The target is translation initiation factor IF-3 from Bacillota.

Target sequence: MEVAFISRFDNKKPKQPDELVNEKIRFKEVLVIDQNGDQLGVKSRNQAIDIAYNEGLDLVCVAPNAKPPVCRIMDFGKYRFEQQKKAKEMKRNSKVVAVKETQLSVTIDVHDKNVKLKRTLKWLEEGNKVKVAIRFRGRQLAHMDLGKKVIDDFVAECAEVGQIEKPAKLEGRTLTAIIAPKKK

Starting minibinder sequence: SRRERRRRQVRGAIAIMRTYFADYFRKRRGGEEPTEQEERAMNEFLNFLRFFLNDDEIAFIFRELQ

Predicted complex (target, then binder):
């Protein structure tokens, strides 16, 4: 499940998903994985909680939508700490993720532009950054101002779902801008 | 050792997936669509496995289950 959700109990602090741990687990029967990764088989909820208690650990439901739901015996505090650390590392690393690319030309016609616009809008809606580029060939470099206008108009048409991150910049013979998705 | 612990977790994950996620893999091999619940369950278990297994280990697990 990738769905981020907010607890419906309203008195909670800033948004963290509630974890199904120990007595918060309400399934009648669960598959239990022990602290070493070995399965203990399907157990009643109360048996599973007792097993974790006897080891001085927690019962954590890791796949609530499985049949039966899957739980693992572990130190929940350590697990949660490592999850937060891993999420922090993923945020840092997202800055190096490759972006989708849309190639335009100085002479692009309206039909071709609309095809590429539709694809770019979809990528932005899906949470991707989009690199918009014009490669100049031969004497086309003299038309830099027109190329910049083409890119700027294209970016403006993305305004509902994206925002400029890096404005159009010429590097060699390629004029490039970066559009980031808007937060919803 | 850390390496032995990781191997044990890989073997354990394979055993669990063979038994309790068998329908997911059978459907994927046969071109049938898993149900939404089956997809959610697989995503949940994979997210849990990523806590302590790297991408290569997870890829190995899926190759063993194909």
């Amino acid at each position: 499940m990738e769905v981020a959700f907010i607890s419906r109990f309203d008195n909670k602090k800033p948004k963290q998903p509630d974890e199904l741990v120990n007595e918060k687990i309400r399934f009648k029967e669960v598959l239990v994985i022990d602290q070493n990764g070995d399965q203990l088989g399907v157990k009643s909820r109360n048996q599973a909680i007792d097993i974790a208690y006897n080891e001085g650990l927690d019962l954590v439901c890791v796949a609530p939508n499985a049949k039966p739901p899957v739980c693992r015996i572990m130190d929940f505090g350590k697990y949660r700490f490592e999850q937060q650390k891993k999420a922090k590392e993923m945020k840092r690393n997202s800055k190096v993720v490759a972006v989708k690319e849309t190639q335009l030309s100085v002479t692009i016609d309206v039909h071709d532009k609309n095809v590429k616009l539709k694809r770019t809008l979809k990528w932005l809606e899906e949470g991707n950054k989009v690199k918009v580029a014009i490669r100049f060939r031969g004497r086309q470099l003299a038309h830099m101002d027109l190329g910049k206008k083409v890119i700027d108009d294209f970016v403006a048409e993305c305004a509902e779902v994206g925002q400029i991150e890096k404005p159009a910049k010429l590097e060699g013979r390629t004029l490039t801008a970066i559009i980031a998705p808007k937060k919803k | 050792s850390r390496r032995e612990r990781r191997r044990r977790q890989v073997r354990g994950a394979i055993a669990i997936m063979r038994t309790y996620f068998a329908d997911y893999f059978r459907k994927r091999r046969g071109g049938e669509e898993p149900t939404e619940q089956e997809e959610r369950a697989m995503n949940e278990f994979l997210n849990f496995l990523r806590f302590f297994l790297n991408d290569d280990e997870i890829a190995f697990i899926f190759r063993e289950l194909q």

All structures and binding changes here are computed predictions, and none is confirmed by measurement.

The first variant is R2E/E33P/E44Q/F51V. Binder Arg2 and Glu33 make no lasting contact, Glu44 lies against target Ala63, Pro64 and Asn65, and Phe51 meets target Tyr79, Glu82, Gln83 and Lys86. The predicted outcome is an improvement, so this becomes the template, the design on which further replacements are made. The binder shifts, with Gln44 preserving the hydrogen bonds to target Asn65 and Val51 keeping the packing but not the backbone bond to Lys86. No single replacement can be credited.

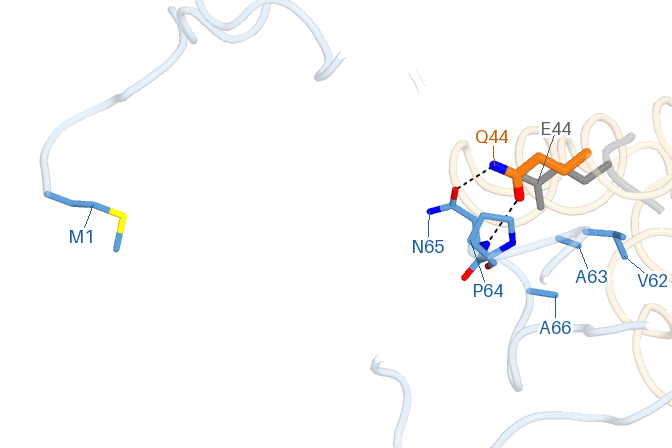
E44Q beside target Ala63, Pro64 and Asn65, with the old side chain gray, the new one orange and target residues blue. Here and below, any dashes link polar atoms that lie close in one sampled model; some don't hold up in repeat predictions, and the text doesn't count them.

In G30A/R40K/D55E, only binder Arg40 starts with a steady partner, target Asn65. Predicted binding is better, and all three replacements enter the template. Lys40 rests on the same asparagine, so contacts do not explain the gain. Alanine and glutamate favor helices more than glycine and aspartate do, which may steady the binder.

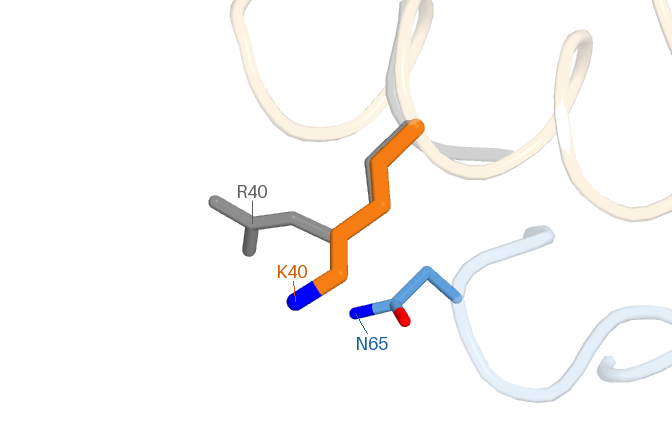
R40K beside target Asn65.

R5H/A41F/V51R changes the binder's unengaged Arg5, its Ala41 against target Asn65 and Ala66, and its Val51 against target Tyr79 and Glu82. It greatly weakens predicted binding. No reliable pose emerges. Phenylalanine may be too bulky where alanine sat close to the target loop, though Arg51 could also be responsible.

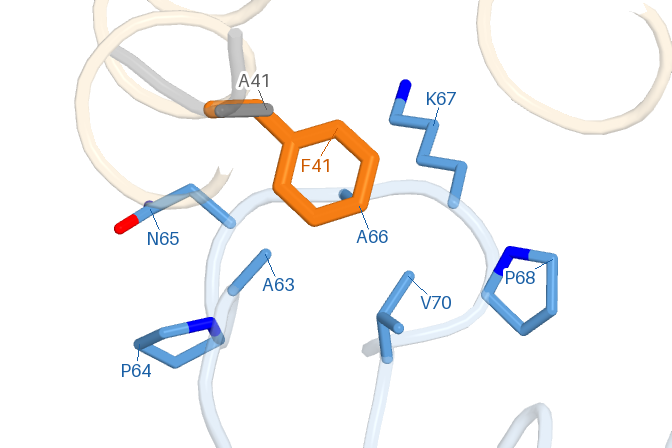
A41F laid onto the template's pose, near target Asn65 and Ala66.

Q37V/F48I replaces binder Gln37, which hydrogen-bonds to the backbone of target Asn65, and Phe48, which lies across target Val62, Arg72, Met74 and Tyr79. This is likely a far poorer binder than the template. Its placement is uncertain, but isoleucine probably cannot cover the patch that the flat ring spans.

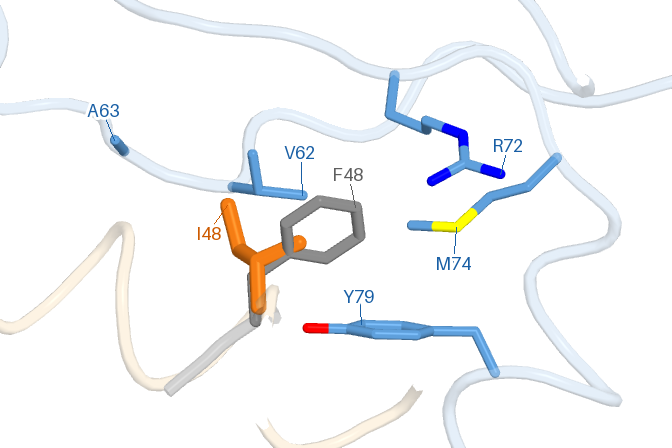
F48I laid onto the template's pose, near target Val62, Arg72, Met74 and Tyr79.

Next comes R5M/Y20P/F21W/K40A. Binder Arg5 is free, Tyr20 contacts target Leu31, Val42 and Pro68, Phe21 contacts target Ala66 and Val70, and Lys40 meets target Asn65. The variant is predicted to be a much weaker binder. It has no dependable pose. Proline is the natural suspect, since it removes a ring from a hydrophobic patch and tends to break helices.

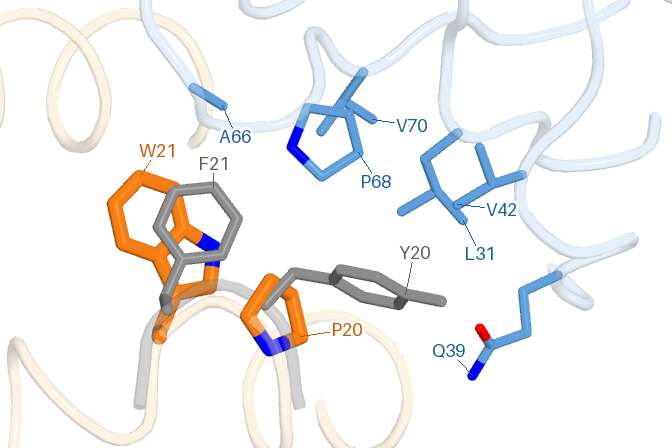
Y20P/F21W laid onto the template's pose, near target Leu31, Val42, Pro68 and Val70.

What is modeled in R5H/Q9K/F52Y is a change to the binder's free Arg5, to Gln9, which grazes target Asn36, Gly37 and Arg72, and to Phe52, which rests on target Tyr79. It appears to impair binding. Tyr52 keeps the ring contact and His5 finds no partner, while Lys9 brings a positive charge near target Arg72, a plausible source of repulsion.

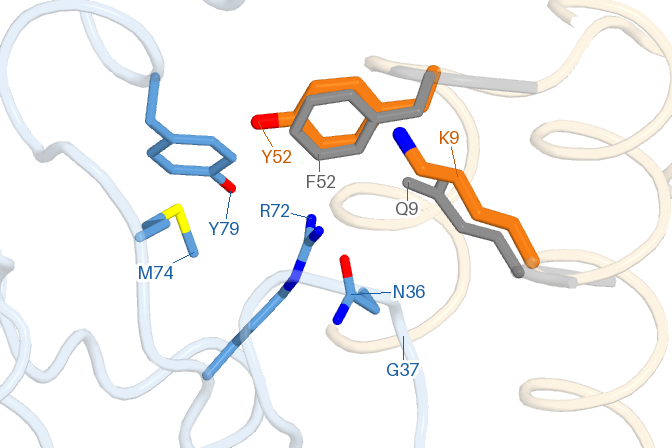
Q9K/F52Y near target Gly37, Arg72 and Tyr79.

The change R5Q/I16L/R50Y/F52Y again involves binder Arg5 and Phe52, along with Ile16, against target Ile33 and Gln39, and Arg50, whose backbone bonds to target Lys86. The predicted outcome is a decline. Leu16 additionally reaches target Leu31, but the binder shifts, Tyr50 only brushes Lys86, and binder Phe21 and Phe45 lose hydrophobic contacts. Tyr52 is shared with the previous variant, so its hydroxyl may be unwelcome.

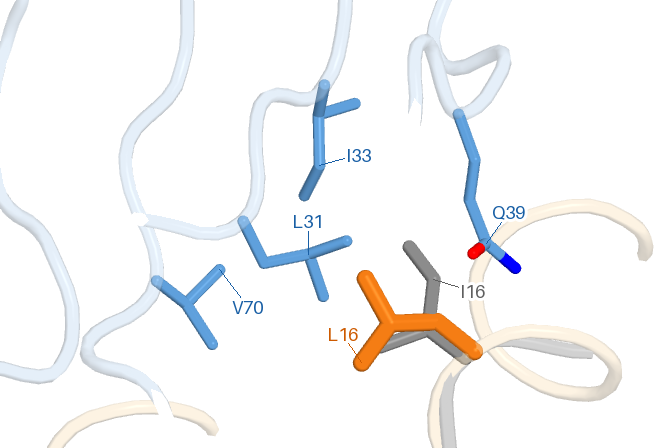
I16L near target Leu31, Ile33 and Gln39, with the template laid onto the new pose.

Under Q37L/Q44L/R50W, the binder exchanges both glutamines that hydrogen-bond to target Asn65, plus Arg50 beside target Lys86. Predicted binding is far worse. No trustworthy pose is found. Leucine side chains cannot form hydrogen bonds, so the target loop may be left with unsatisfied polar groups.

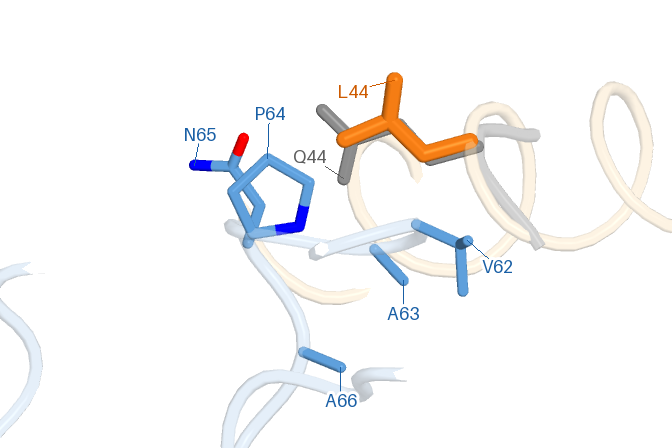
Q44L laid onto the template's pose, near target Ala63, Pro64 and Asn65.

Y20N/F48E replaces the binder's rings on the target's Leu31 and Val62 patches. It sharply weakens predicted binding. The model cannot place this variant with confidence, probably because small polar or charged groups suit these largely hydrophobic surfaces poorly.

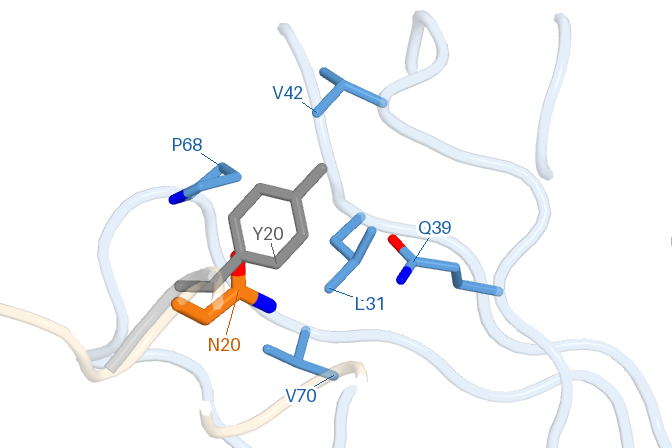
Y20N laid onto the template's pose, near target Leu31, Val42 and Pro68.

Q37R/V51K alters binder Gln37, at target Asn65, and Val51, at target Tyr79 and Glu82. The result is likely a much poorer binder than the template. Arg37 keeps the backbone hydrogen bond but approaches the like-charged target Lys67, while Lys51 trades Glu82 for Gln83. The binder moves and sheds contacts elsewhere, perhaps through charge repulsion.

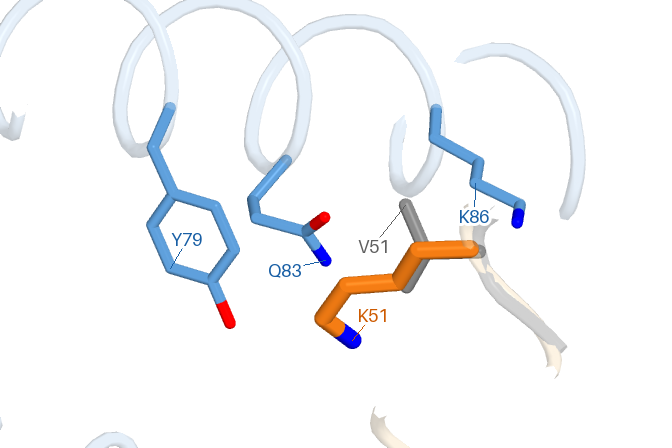
V51K near target Tyr79, Gln83 and Lys86, with the template laid onto the new pose.

In A15Y/I16M, binder Ala15 starts just within reach of target Gln39, and Ile16 sits on target Ile33 and Gln39. The variant is expected to be a far weaker binder. With no secure pose, the cause is unclear: tyrosine may crowd the interface, or flexible methionine may fit less snugly than isoleucine.

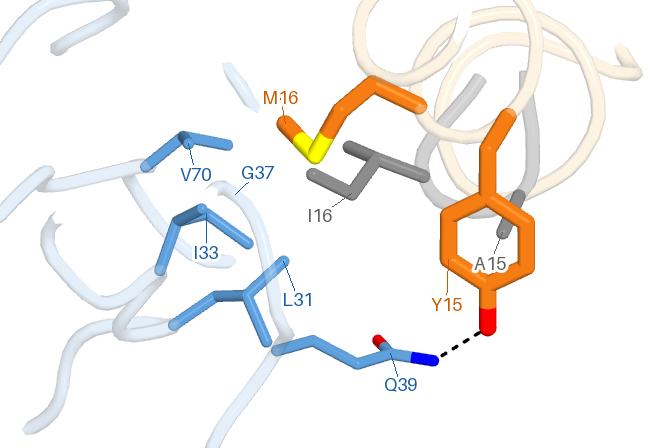
A15Y/I16M near target Leu31, Ile33 and Gln39.

R5A/Q37L changes the binder's free Arg5 and its Gln37 at target Asn65. It appears to leave modeled binding about the same, and the template stays. In a shifted pose, Leu37 still touches Asn65 without the hydrogen bond. That bond therefore seems dispensable, which points to Q44L or R50W as the trouble in Q37L/Q44L/R50W.

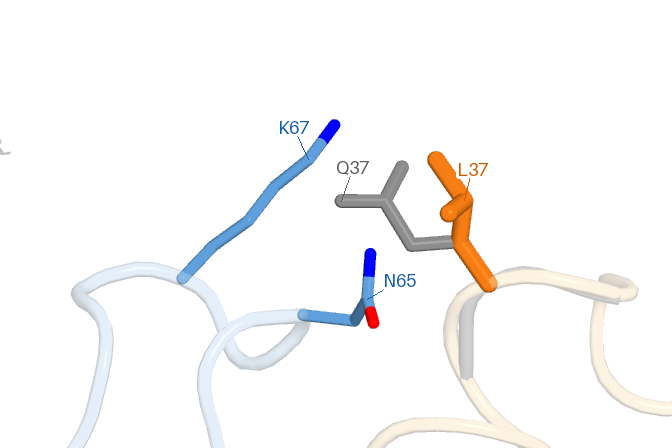
Q37L near target Asn65 and Lys67, with the template laid onto the new pose.

Q9E/K40Q/F48L/V51Y acts on binder Gln9 near target Arg72, Lys40 at target Asn65, Phe48 on the target's Val62 patch and Val51 at target Tyr79. The predicted outcome is a steep decline. Glu9 gains a salt bridge to Arg72 and Gln40 a hydrogen bond to Asn65, but the binder shifts, Leu48 misses target Met74 and Tyr79, and Gln44 loses a hydrogen bond to Asn65. The new polar contacts apparently cannot make up for these losses.

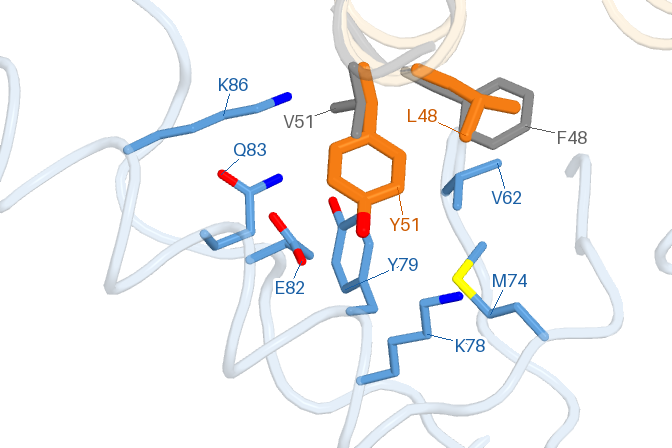
F48L/V51Y near target Val62, Met74, Tyr79 and Glu82, with the template laid onto the new pose.

Under Q9L/A15E, two lightly engaged binder residues change, Gln9 near target Gly37 and Ala15 near target Gln39. Predicted binding is better, and both replacements join the template. Glu15 remains peripheral, while Leu9 settles against Gly37, whose lack of a side chain leaves room for close packing. Binder Arg5, Arg8 and Phe48 gain contacts, which may outweigh those lost by Phe21 and Arg50.

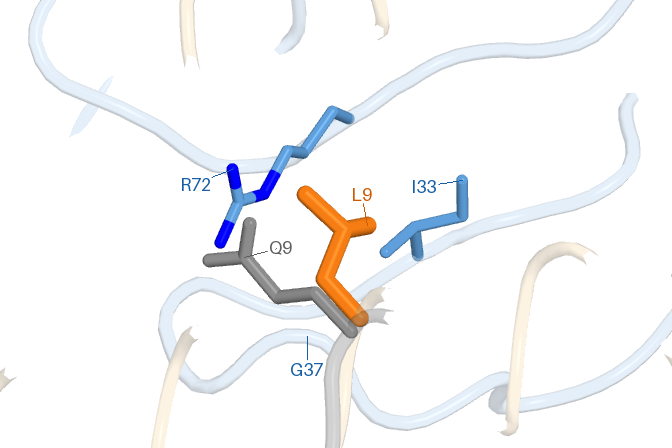
Q9L near target Ile33, Gly37 and Arg72, with the previous template laid onto the new pose.

L9V/F48Y changes binder Leu9, on target Gly37, and Phe48, on target Ile33, Val62, Arg72, Met74 and Tyr79. It leaves predicted binding essentially unchanged and is not carried forward. Tyr48 keeps the ring's contacts and adds a hydrogen bond to Arg72, whereas the shorter Val9 only skims Gly37. A gain and a loss may be canceling.

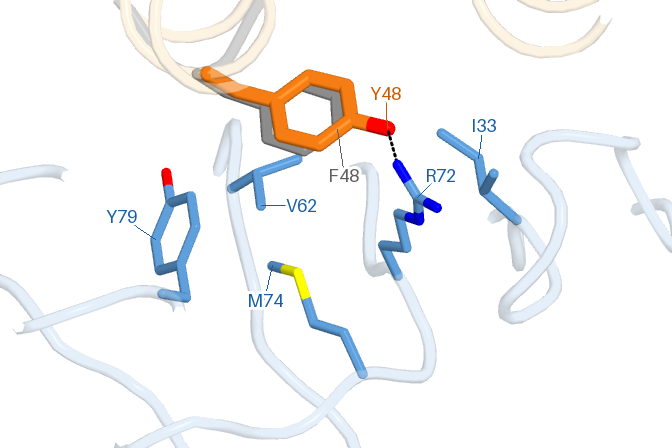
F48Y near target Ile33, Val62, Arg72, Met74 and Tyr79.

The best design is thus R2E/Q9L/A15E/G30A/E33P/R40K/E44Q/F51V/D55E, predicted to bind far better than the starting minibinder.

Final sequence: SERERRRRLVRGAIEIMRTYFADYFRKRRAGEPPTEQEEKAMNQFLNFLRVFLNEDEIAFIFRELQ

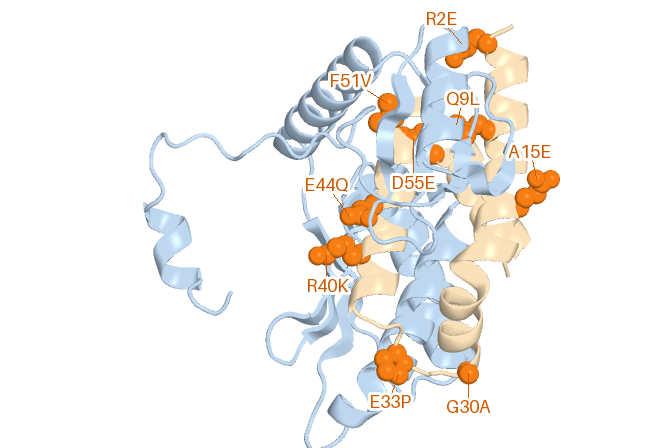
The final complex, with the target pale blue, the binder pale orange and side chains that differ from the start as orange spheres.

For this target, the predictions favor an aromatic ring at binder position 48, phenylalanine or tyrosine, spanning the target patch around Val62, Met74 and Tyr79. They also favor keeping binder Tyr20 and Ile16 on the hydrophobic surface around target Leu31. The target's Asn65 loop appears to suit a hydrogen-bonding glutamine at binder position 44 and a small residue at 41, while 37 tolerates leucine. Compact Val51 and nonpolar Phe52 in the binder cover target Tyr79. At the edge, binder Leu9 fits against target Gly37, and binder Arg8 pairs with target Asp38.

Since every variant combines replacements, the cautions are inferences. The predictions argue against removing the rings at binder positions 20 and 48, adding bulk at 15 or 41, placing long or large side chains at 51, and bringing positive charge near target Lys67 or Arg72.